User: The target is the BON domain protein from Symmachiella: MPGLVREDRKRNRLNSRDAEIEESVLENLRATSISFGESIACQCQDGRLVLTGTLPSYYHKQLAQEIAGQVEGVRVVINQIQVDFAKSSRPR
The starting antibody Fv, numbered sequentially along each chain, is: VH: QVQLVQSGAEVKKPGSSVKVSCKASGGSFLEYNYIWVRQAPGQGLEWMGRINPLNGFTNYAQKFQGRVTITADKSTTTAYMELSSLRSEDTAVYYCARNGTVGSRRAETDWGQGTLVTVSS VL: DIQMTQSPSTLSASVGDRVTITCRASQSIRKYLAWYQQKPGKAPKLLIYKASRLASGVPSRFSGSGSGTEFTLTISSLQPDDFATYYCQQNFGLVKTFGQGTKLEIK

Backbone model:
Amino acid sequence: MPGLVREDRKRNRLNSRDAEIEESVLENLRATSISFGESIACQCQDGRLVLTGTLPSYYHKQLAQEIAGQVEGVRVVINQIQVDFAKSSRPR
Amino acid sequence: QVQLVQSGAEVKKPGSSVKVSCKASGGSFLEYNYIWVRQAPGQGLEWMGRINPLNGFTNYAQKFQGRVTITADKSTTTAYMELSSLRSEDTAVYYCARNGTVGSRRAETDWGQGTLVTVSS
Amino acid sequence: DIQMTQSPSTLSASVGDRVTITCRASQSIRKYLAWYQQKPGKAPKLLIYKASRLASGVPSRFSGSGSGTEFTLTISSLQPDDFATYYCQQNFGLVKTFGQGTKLEIK
């Protein structure tokens, strides 16, 4: 009985290094602010780090990018975080 | 390969403004933060502000907020710092610097030669 | 802005001495601290980043340690080329700040 072999996607294995980068970025973001941990997702491919989510100000968007950019292995930060001033009453 | 060249020394009167340029060569202009630091004679380093030319974001030290404007022109690969309402206490050497924006490249730093701005009546 | 306080302001030492300079932050900056060396008439030079990592070309007699709010720069055996002014700089926040500097003078 032949079993189905799951076909490796080109990036399936990418990536223990990329996964380590994602974990480090999220850890640093959460250590900076609990609301960052709740509001920001990231995805890393070959050191290209995409940030998504919603934050209450341009200041918070900048800070998230600064924190993420400090992580070793990050080669570029693509900041797709949306700024929604309705969230400005939430804790950092 | 990497070089920051600043505009020449200036003598200014109190109440005027000064705009110092910082021409970058080598590397990609958009891959660095551009930073302004000053040092009054015999004094320590004061961080003034920075710009990320890719997205235009600026941040200024509280001491200079409202008097400093940092800009970047990617077509000429030049950063600028303008300081207004000059006082004699603003007499200093003004440095531009840059560092990489991500990862371990944030330790890749270059400094300009400095620009002396003298404010006297 | 995060305040950085260095000590001592001035330090006299002899060639061969072990020298320690300290830097304290007004709030946690985790490990995001740099050390710079500056000689008269010259731009600063990066020595240490991320609290403990040597910049390229920096001699191994320089070392950094600390995290949170307390940091040290150590020169294990002082050389003539090391007489200079040293600055810490936090780069945790969007606004960076330098310490006030430590002048290291020959005794």
């Amino acid at each position: 009985m032949p079993g189905l072999v799951r076909e490796d996607r080109k990036r399936n294995r990418l990536n223990s290094r990329d996964a380590e980068i994602e974990e480090s970025v999220l850890e640093n973001l959460r250590a900076t602010s609990i609301s960052f941990g709740e509001s920001i997702a990231c995805q890393c491919q070959d050191g290209r780090l995409v940030l998504t989510g919603t934050l209450p100000s341009y200041y918070h968007k900048q800070l998230a990018q600064e924190i993420a950019g400090q992580v070793e292995g990050v080669r570029v930060v693509i900041n797709q975080i949306q700024v929604d001033f309705a969230k400005s009453s939430r804790p950092r | 390969q990497v070089q920051l060249v600043q505009s020449g020394a200036e003598v200014k009167k109190p109440g005027s403004s000064v705009k110092v340029s910082c021409k970058a060569s080598g590397g990609s202009f958009l891959e660095y933060n551009y930073i302004w630091v000053r040092q009054a004679p015999g004094q320590g380093l004061e961080w003034m502000g920075r710009i990320n030319p890719l997205n235009g974001f600026t941040n200024y030290a509280q001491k200079f907020q409202g008097r400093v404007t940092i800009t970047a022109d990617k077509s000429t690969t030049t950063a600028y710092m303008e300081l207004s309402s000059l006082r004699s206490e603003d007499t200093a050497v003004y440095y531009c610097a840059r560092n990489g924006t991500v990862g371990s490249r944030r330790a890749e730093t270059d400094w300009g030669q400095g620009t002396l701005v003298t404010v006297s009546s | 802005d995060i305040q950085m306080t260095q000590s001592p302001s001035t330090l006299s030492a002899s060639v061969g001495d072990r020298v320690t300079i300290t830097c304290r932050a007004s709030q946690s900056i985790r490990k995001y601290l740099a050390w710079y060396q500056q000689k008269p008439g010259k731009a600063p030079k990066l020595l240490i980043y991320k609290a403990s990592r040597l910049a390229s070309g920096v001699p191994s007699r320089f070392s950094g340690s600390g995290s949170g709010t307390e940091f040290t720069l150590t020169i294990s055996s002082l050389q003539p080329d090391d007489f200079a002014t040293y600055y810490c700089q936090q780069n945790f926040g969007l606004v960076k700040t330098f310490g006030q500097g430590t002048k290291l003078e020959i005794k």
The structures and binding effects discussed here may be plausible, but all are computed and none measured.

What happens with heavy F57V and light R30Q?

Model: The calculation disfavors this variant. In CDR-H2, heavy V57 still rests against target Q62. In CDR-L1, light R30 hydrogen-bonds to target N28 and lies against A31, whereas glutamine only grazes A31 and T32. Heavy R106 also loses its salt bridge to target E66, and light N91 its backbone hydrogen bond to Q70. Either substitution could be responsible.

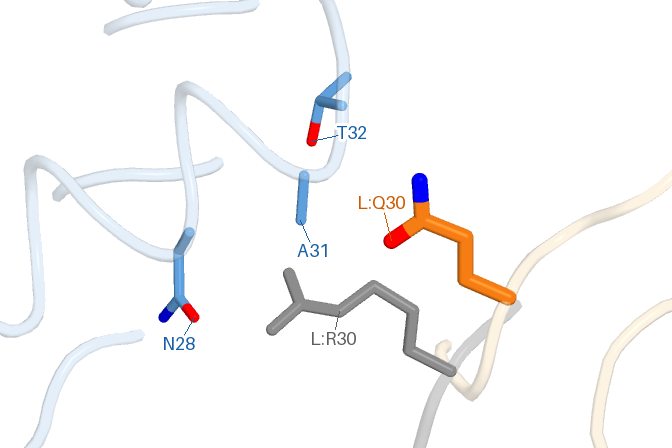
Light R30Q is shown near target N28, A31 and T32, with the old side chain gray, the new one orange and target residues blue. Each close-up shows one of several predicted models, with close polar atoms joined by dashes; the discussion ignores those that don't recur across predictions.

User: What about heavy R106H with light K96R?

Model: The modelled interaction gets much weaker, and no reliable binding arrangement emerges. In the incumbent, the best design so far, heavy R106 in CDR-H3 and light K96 in CDR-L3 both form salt bridges with target E66. Histidine is shorter than arginine and mostly uncharged, so it may serve that acid poorly, though the bulkier light R96 could also interfere.

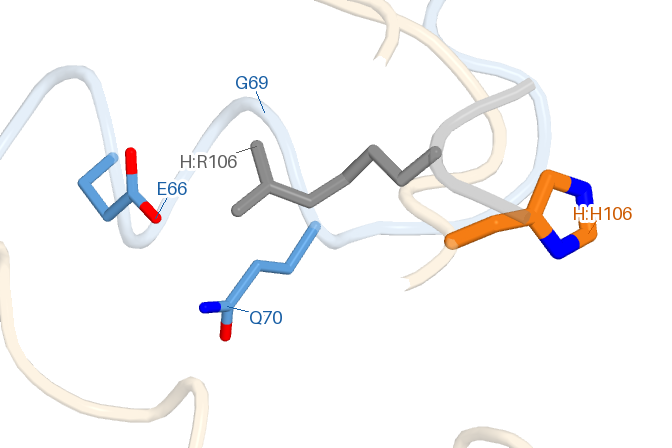
Heavy R106H, overlaid on the earlier design's pose, is shown with target E66, G69 and Q70.

User: And heavy R50H with heavy T58S?

Model: This pair is disfavored by the calculation. Both CDR-H2 residues start at the edge of contact, heavy R50 brushing target Q62 and E66, and heavy T58 brushing Q62. Neither replacement keeps a steady contact. New bonds elsewhere, including a salt bridge from light R30 to target E27, do not compensate. Removing positive charge near E66 may be the cost.

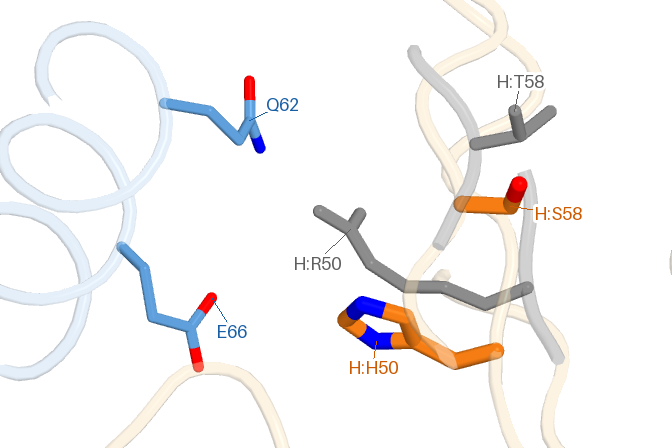
Heavy R50H and T58S appear with target Q62 and E66.

User: How do heavy V102I and light R53Y fare?

Model: They are strongly disfavored, and the prediction cannot place the antibody with confidence. Heavy V102 in CDR-H3 normally sits against target V74 and R75, while light R53 in CDR-L2 forms a salt bridge with target E72. Isoleucine adds bulk and tyrosine removes the charge, but this variant cannot separate those effects.

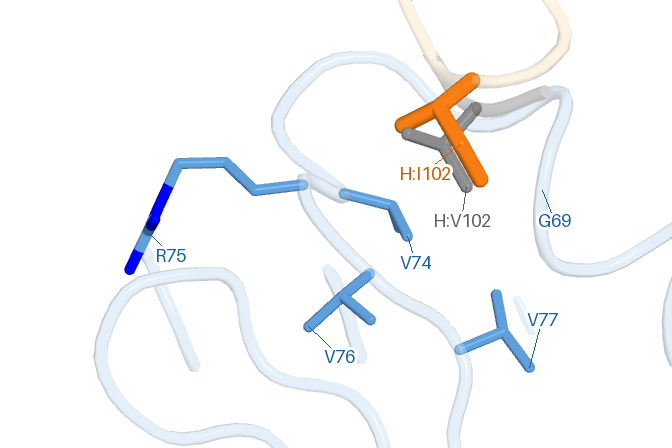
Heavy V102I is drawn with target G69, V74, R75, V76 and V77.

User: Suppose heavy V102I is paired with heavy F57Y instead.

Model: The modelled interaction gets weaker. Heavy Y57 still meets target Q62, and heavy I102 still meets V74 and R75, so the contacts do not explain the decline. Because isoleucine permits a defined complex here, light R53Y probably contributes to the previous variant's larger drop.

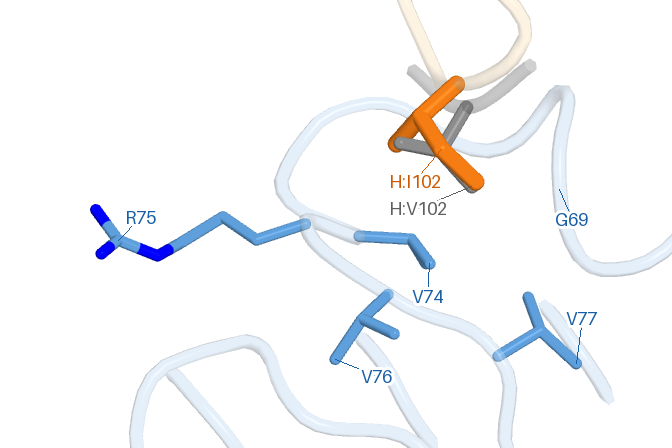
Heavy V102I is shown among target G69, V74, R75, V76 and V77.

User: What do heavy T109I and light R30L do?

Model: The calculation favors them, and this variant becomes the incumbent. Heavy position 109, in CDR-H3, has no steady target contact with either residue. Light L30 gives up the hydrogen bond to target N28 but stays against A31, whose small nonpolar side chain plausibly suits leucine. Heavy R106 gains contact with target G69 and a hydrogen bond to Q70. The gain cannot be assigned to either substitution alone.

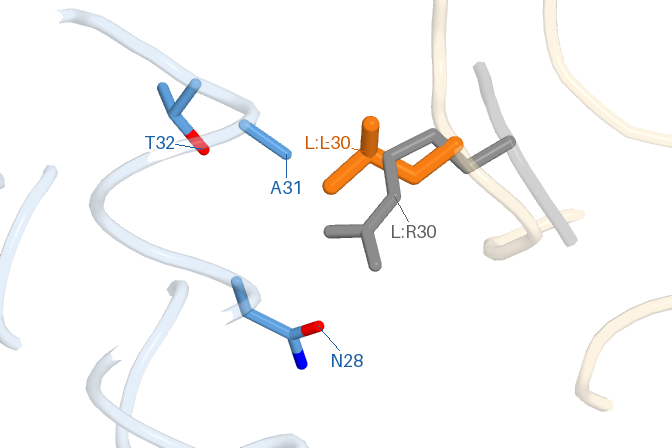
Light R30L appears beside target N28, A31 and T32.

User: On that background, what about heavy P53A and light I29V?

Model: The modelled interaction gets stronger, so both are carried forward in the new incumbent. Neither position, in CDR-H2 and CDR-L1 respectively, touches the target steadily before or after. Smaller residues might let the loops settle differently, but the contacts offer no explanation.

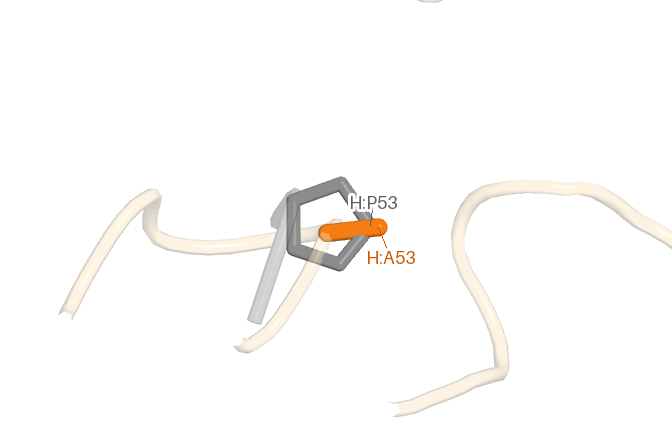
Heavy P53A is shown with no target residue near enough to draw.

User: What comes of light R53H with light K96R?

Model: This variant is heavily disfavored. Light R96 preserves the salt bridge to target E66, but light H53 loses the one to E72. Light K50 picks up E72 while losing its hydrogen bond to the target Q70 backbone, and heavy R106 loses its bond to Q70 too. As with tyrosine, the missing charge at light 53 is a likely cause, although K96R may share responsibility.

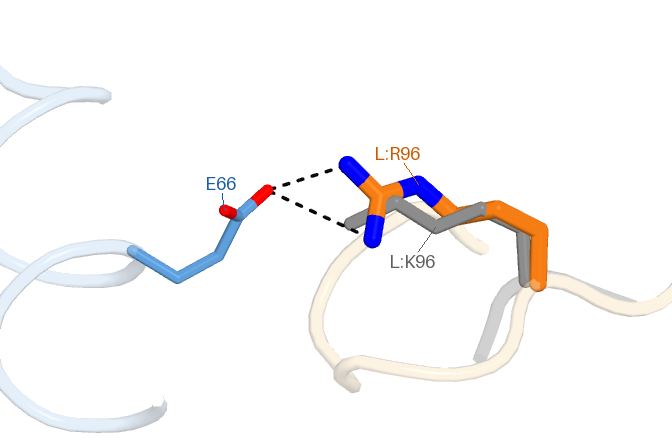
Light K96R is drawn with target E66.

User: And light G93N with light L94E?

Model: The modelled interaction weakens sharply, leaving no dependable structure for the complex. In the incumbent's CDR-L3, light G93 skims target L63 and E66, and light L94 nestles against Y59, Q62, L63 and E66. Glutamate would bring negative charge to a partly hydrophobic patch beside another acid, which probably hurts. Asparagine may also strain a loop built around glycine.

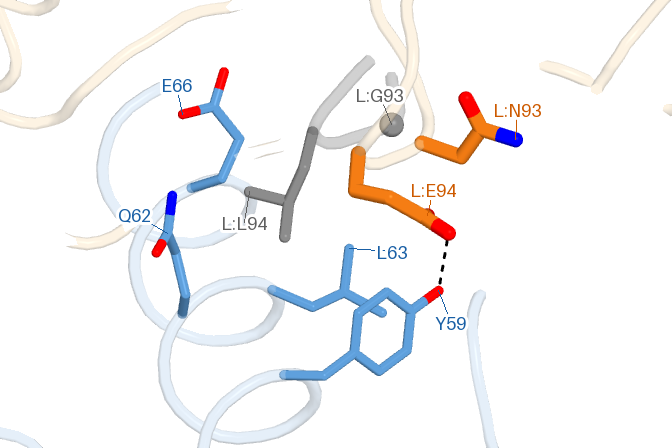
Light L94E and G93N are shown with target Y59, Q62, L63 and E66.

User: How does heavy R106K do alongside light Y32R?

Model: The calculation finds little difference, and the incumbent stays. Heavy K106 keeps the salt bridge to target E66 and contact with G69 and Q70, but lacks arginine's hydrogen bonds to Q70 and the E66 backbone. In CDR-L1, light Y32 hydrogen-bonds to target N28 and leans on Q70. Its arginine replacement bonds to the N28 backbone, T32 and Q70, and touches I67. Gains and losses may cancel, with the retained charge at heavy 106 likely helping.

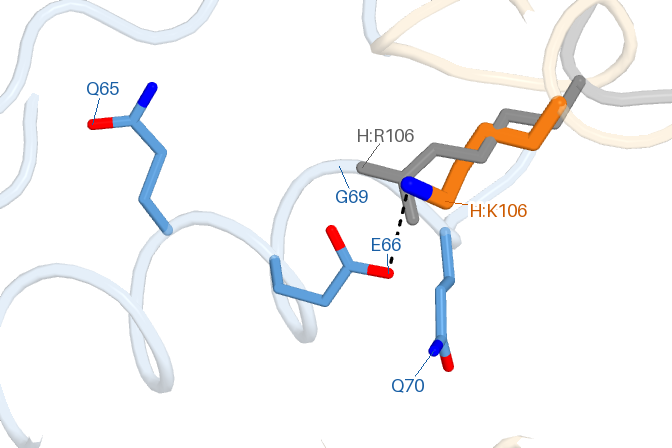
Heavy R106K appears with target Q65, E66, G69 and Q70.

User: What about heavy G103R and light L30F?

Model: The calculation strongly disfavors them. Heavy G103 in CDR-H3 makes a backbone-to-backbone hydrogen bond with target G69, which arginine retains. Light L30, touching target N28 and A31 in the incumbent, becomes a ring against A31 and T32. Heavy R106 loses its G69 contact and Q70 hydrogen bond, and light Y32 no longer lies against N28. Added bulk at either site may disturb these neighbors.

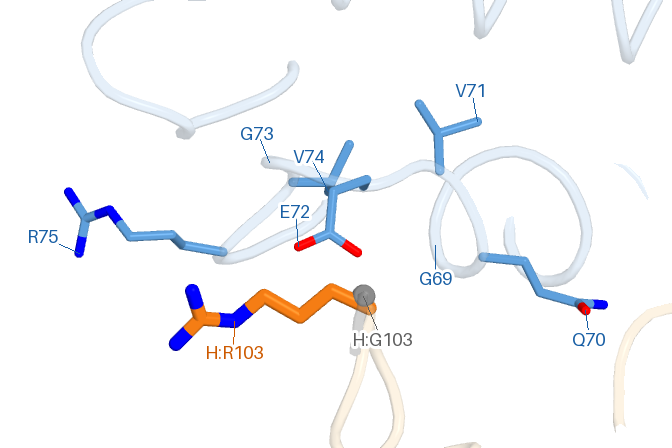
Heavy G103R is shown by the target stretch from G69 to R75.

User: What is the result of heavy F57Y with light Y32N?

Model: The modelled interaction is about unchanged, so neither is kept. Heavy Y57 meets target Q62 as phenylalanine does. Light N32 gives up target N28 but hydrogen-bonds to Q70, as does the backbone of light F92, perhaps offsetting heavy R106's lost hydrogen bonds. An aromatic ring seems dispensable at light 32. This result also points tentatively to V102I as the cost in the earlier pairing with F57Y.

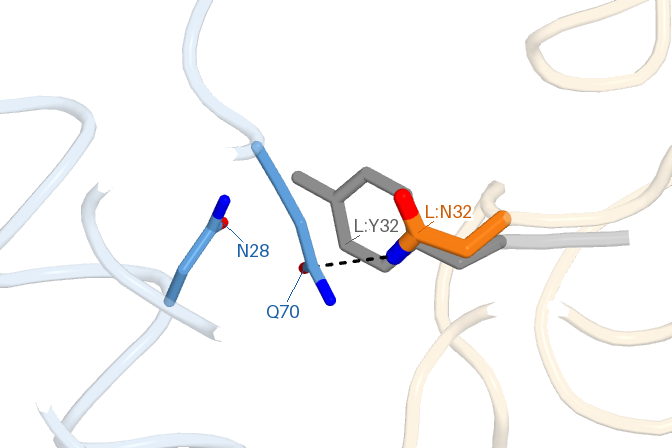
Light Y32N is drawn with target N28 and Q70.

User: And light L30M with light Y32D?

Model: Here the modelled interaction gets far weaker. Light M30 keeps leucine's contacts with target N28 and A31, but light D32 loses N28 and scarcely reaches Q70. Heavy R106 loses the same hydrogen bonds as in the previous variant, so that hardly explains the difference. Unlike tyrosine, arginine and asparagine, aspartate cannot donate a side-chain hydrogen bond, and it adds negative charge near an acidic surface. That makes it the likelier cause.

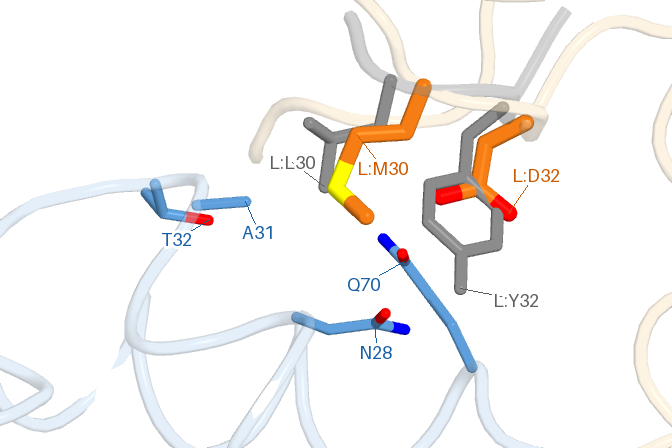
Light L30M and Y32D appear with target N28, A31, T32 and Q70.

User: How about heavy G103L with light L30H?

Model: They are disfavored by a wide margin. Heavy L103 keeps the backbone bond to target G69 and adds contact with Q70 and E72, while light H30 keeps A31 but loses N28. Heavy R106 loses its G69 contact and its hydrogen bonds to Q70 and the E66 backbone. A side chain at heavy 103 may crowd that region, though light 30 again changes at the same time.

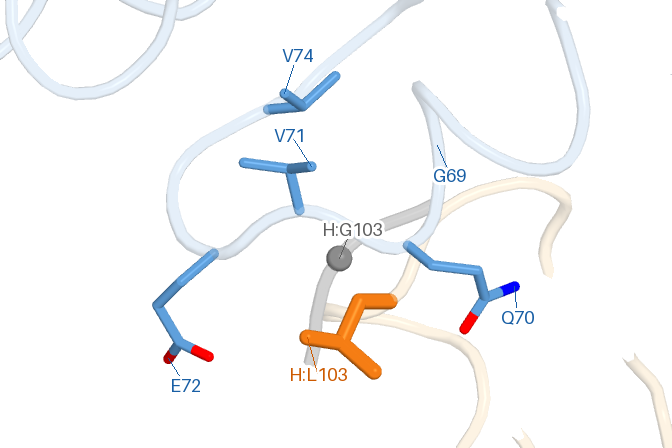
Heavy G103L is shown with target G69, Q70, V71, E72 and V74.

User: What if heavy G103R is combined with heavy R106I?

Model: The calculation strongly disfavors the combination and finds no convincing placement. It alters both the glycine that bonds to target G69 and the arginine that engages E66 and Q70. Isoleucine can supply neither charge nor side-chain hydrogen bonds, and an arginine elsewhere in the loop apparently cannot stand in.

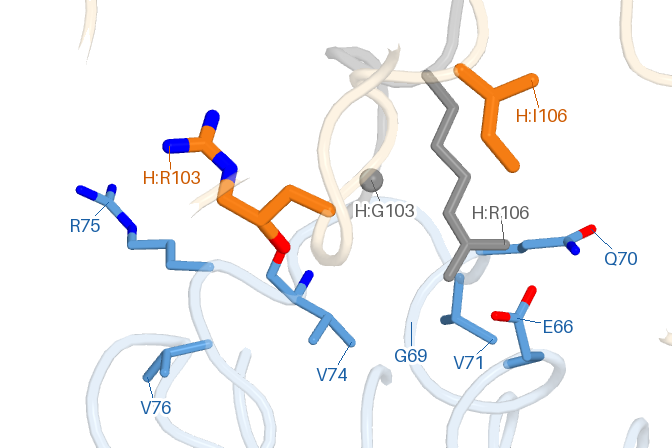
Heavy G103R and R106I are drawn with target residues including E66, G69, Q70 and R75.

User: What happens with heavy N59Y and heavy R106S?

Model: The modelled interaction becomes much weaker. Heavy N59 in CDR-H2 hydrogen-bonds to target Q62, whereas its tyrosine replacement merely brushes target Y59. Heavy S106 loses E66 and only just reaches Q70. The antibody shifts, and light Y32, K50 and N91 lose contacts with target Q70. Removing polar anchors in both loops plausibly lets it slide.

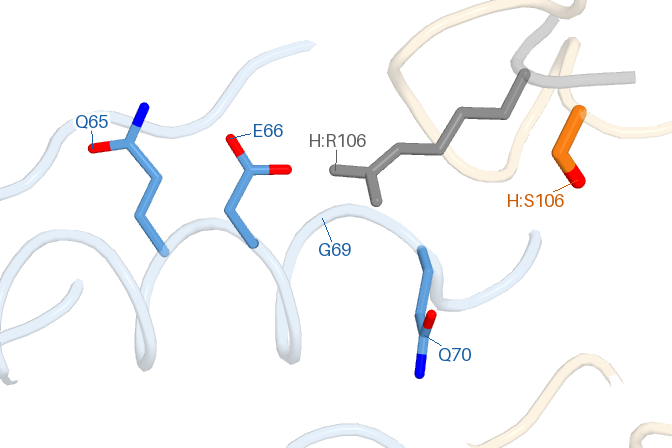
Heavy R106S appears with target Q65, E66, G69 and Q70.

User: And heavy R106Y with light G93Y?

Model: This variant is disfavored by the calculation. Heavy Y106 rests on target Q70 but loses the salt bridge to E66. Light Y93 grazes target A31 rather than L63 and E66, and neighboring light F92 leaves T32 and I67 for N28. A ring may preserve some packing at heavy 106 without replacing the charge, though the light-chain rearrangement could matter too.

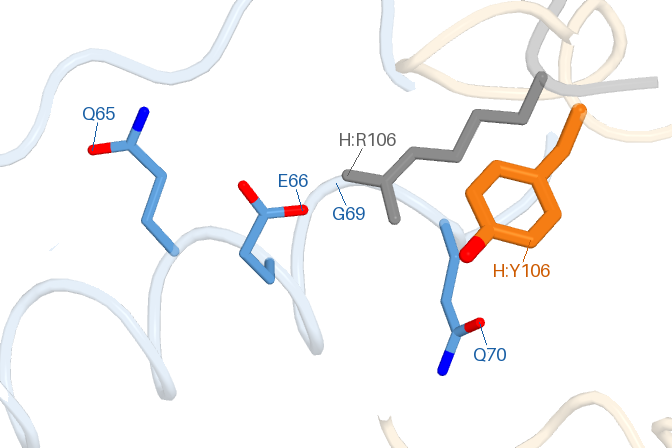
Heavy R106Y is shown with target Q65, E66, G69 and Q70.

User: Which design comes out best overall?

Model: The incumbent carrying heavy P53A and T109I with light I29V and R30L is very strongly favored over the start, and its interface is predicted with confidence. Of those positions, only light 30 steadily touches the target.

Its sequence is: VH: QVQLVQSGAEVKKPGSSVKVSCKASGGSFLEYNYIWVRQAPGQGLEWMGRINALNGFTNYAQKFQGRVTITADKSTTTAYMELSSLRSEDTAVYYCARNGTVGSRRAEIDWGQGTLVTVSS VL: DIQMTQSPSTLSASVGDRVTITCRASQSVLKYLAWYQQKPGKAPKLLIYKASRLASGVPSRFSGSGSGTEFTLTISSLQPDDFATYYCQQNFGLVKTFGQGTKLEIK

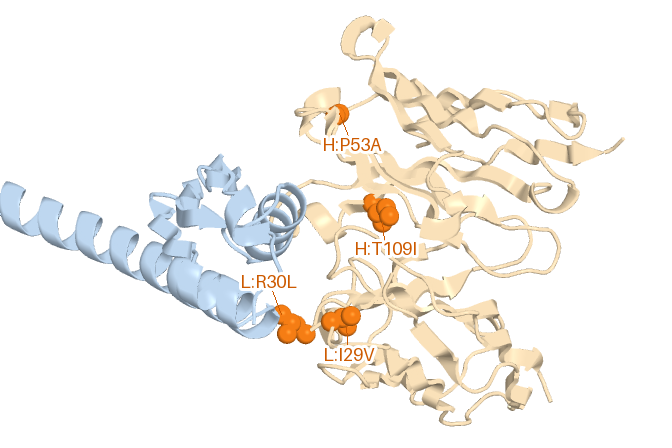
The whole final complex is shown with the target pale blue, the binder pale orange and side chains that differ from the start as orange spheres.

User: What does this target want from a binder?

Model: The predictions favor positive charges facing its acids. Heavy R50, heavy R106 and light K96 meet target E66, and light R53 meets E72. At heavy 106, only lysine appears in a variant that matches arginine.

They also favor hydrogen bonds along the target helix: heavy N59 to Q62, the heavy G103 backbone to G69, and heavy R106, light K50 and the light N91 backbone to Q70. Light 32 seems to need a hydrogen-bond donor, whether tyrosine, arginine or asparagine.

Nonpolar side chains complete the modelled interface. Light L94 covers the patch around target Y59 and L63, light F92 meets T32 and I67, and light L30 meets N28 and A31. Heavy F57 lies against target Q62, and heavy V102 against V74 and R75.

Since every variant changes a pair of residues, individual preferences remain inferences. The predictions favor keeping heavy 103 as glycine and heavy 102 as valine, and avoiding acids at light 32 or 94, rings at light 30, and loss of positive charge at heavy 50, heavy 106 or light 53.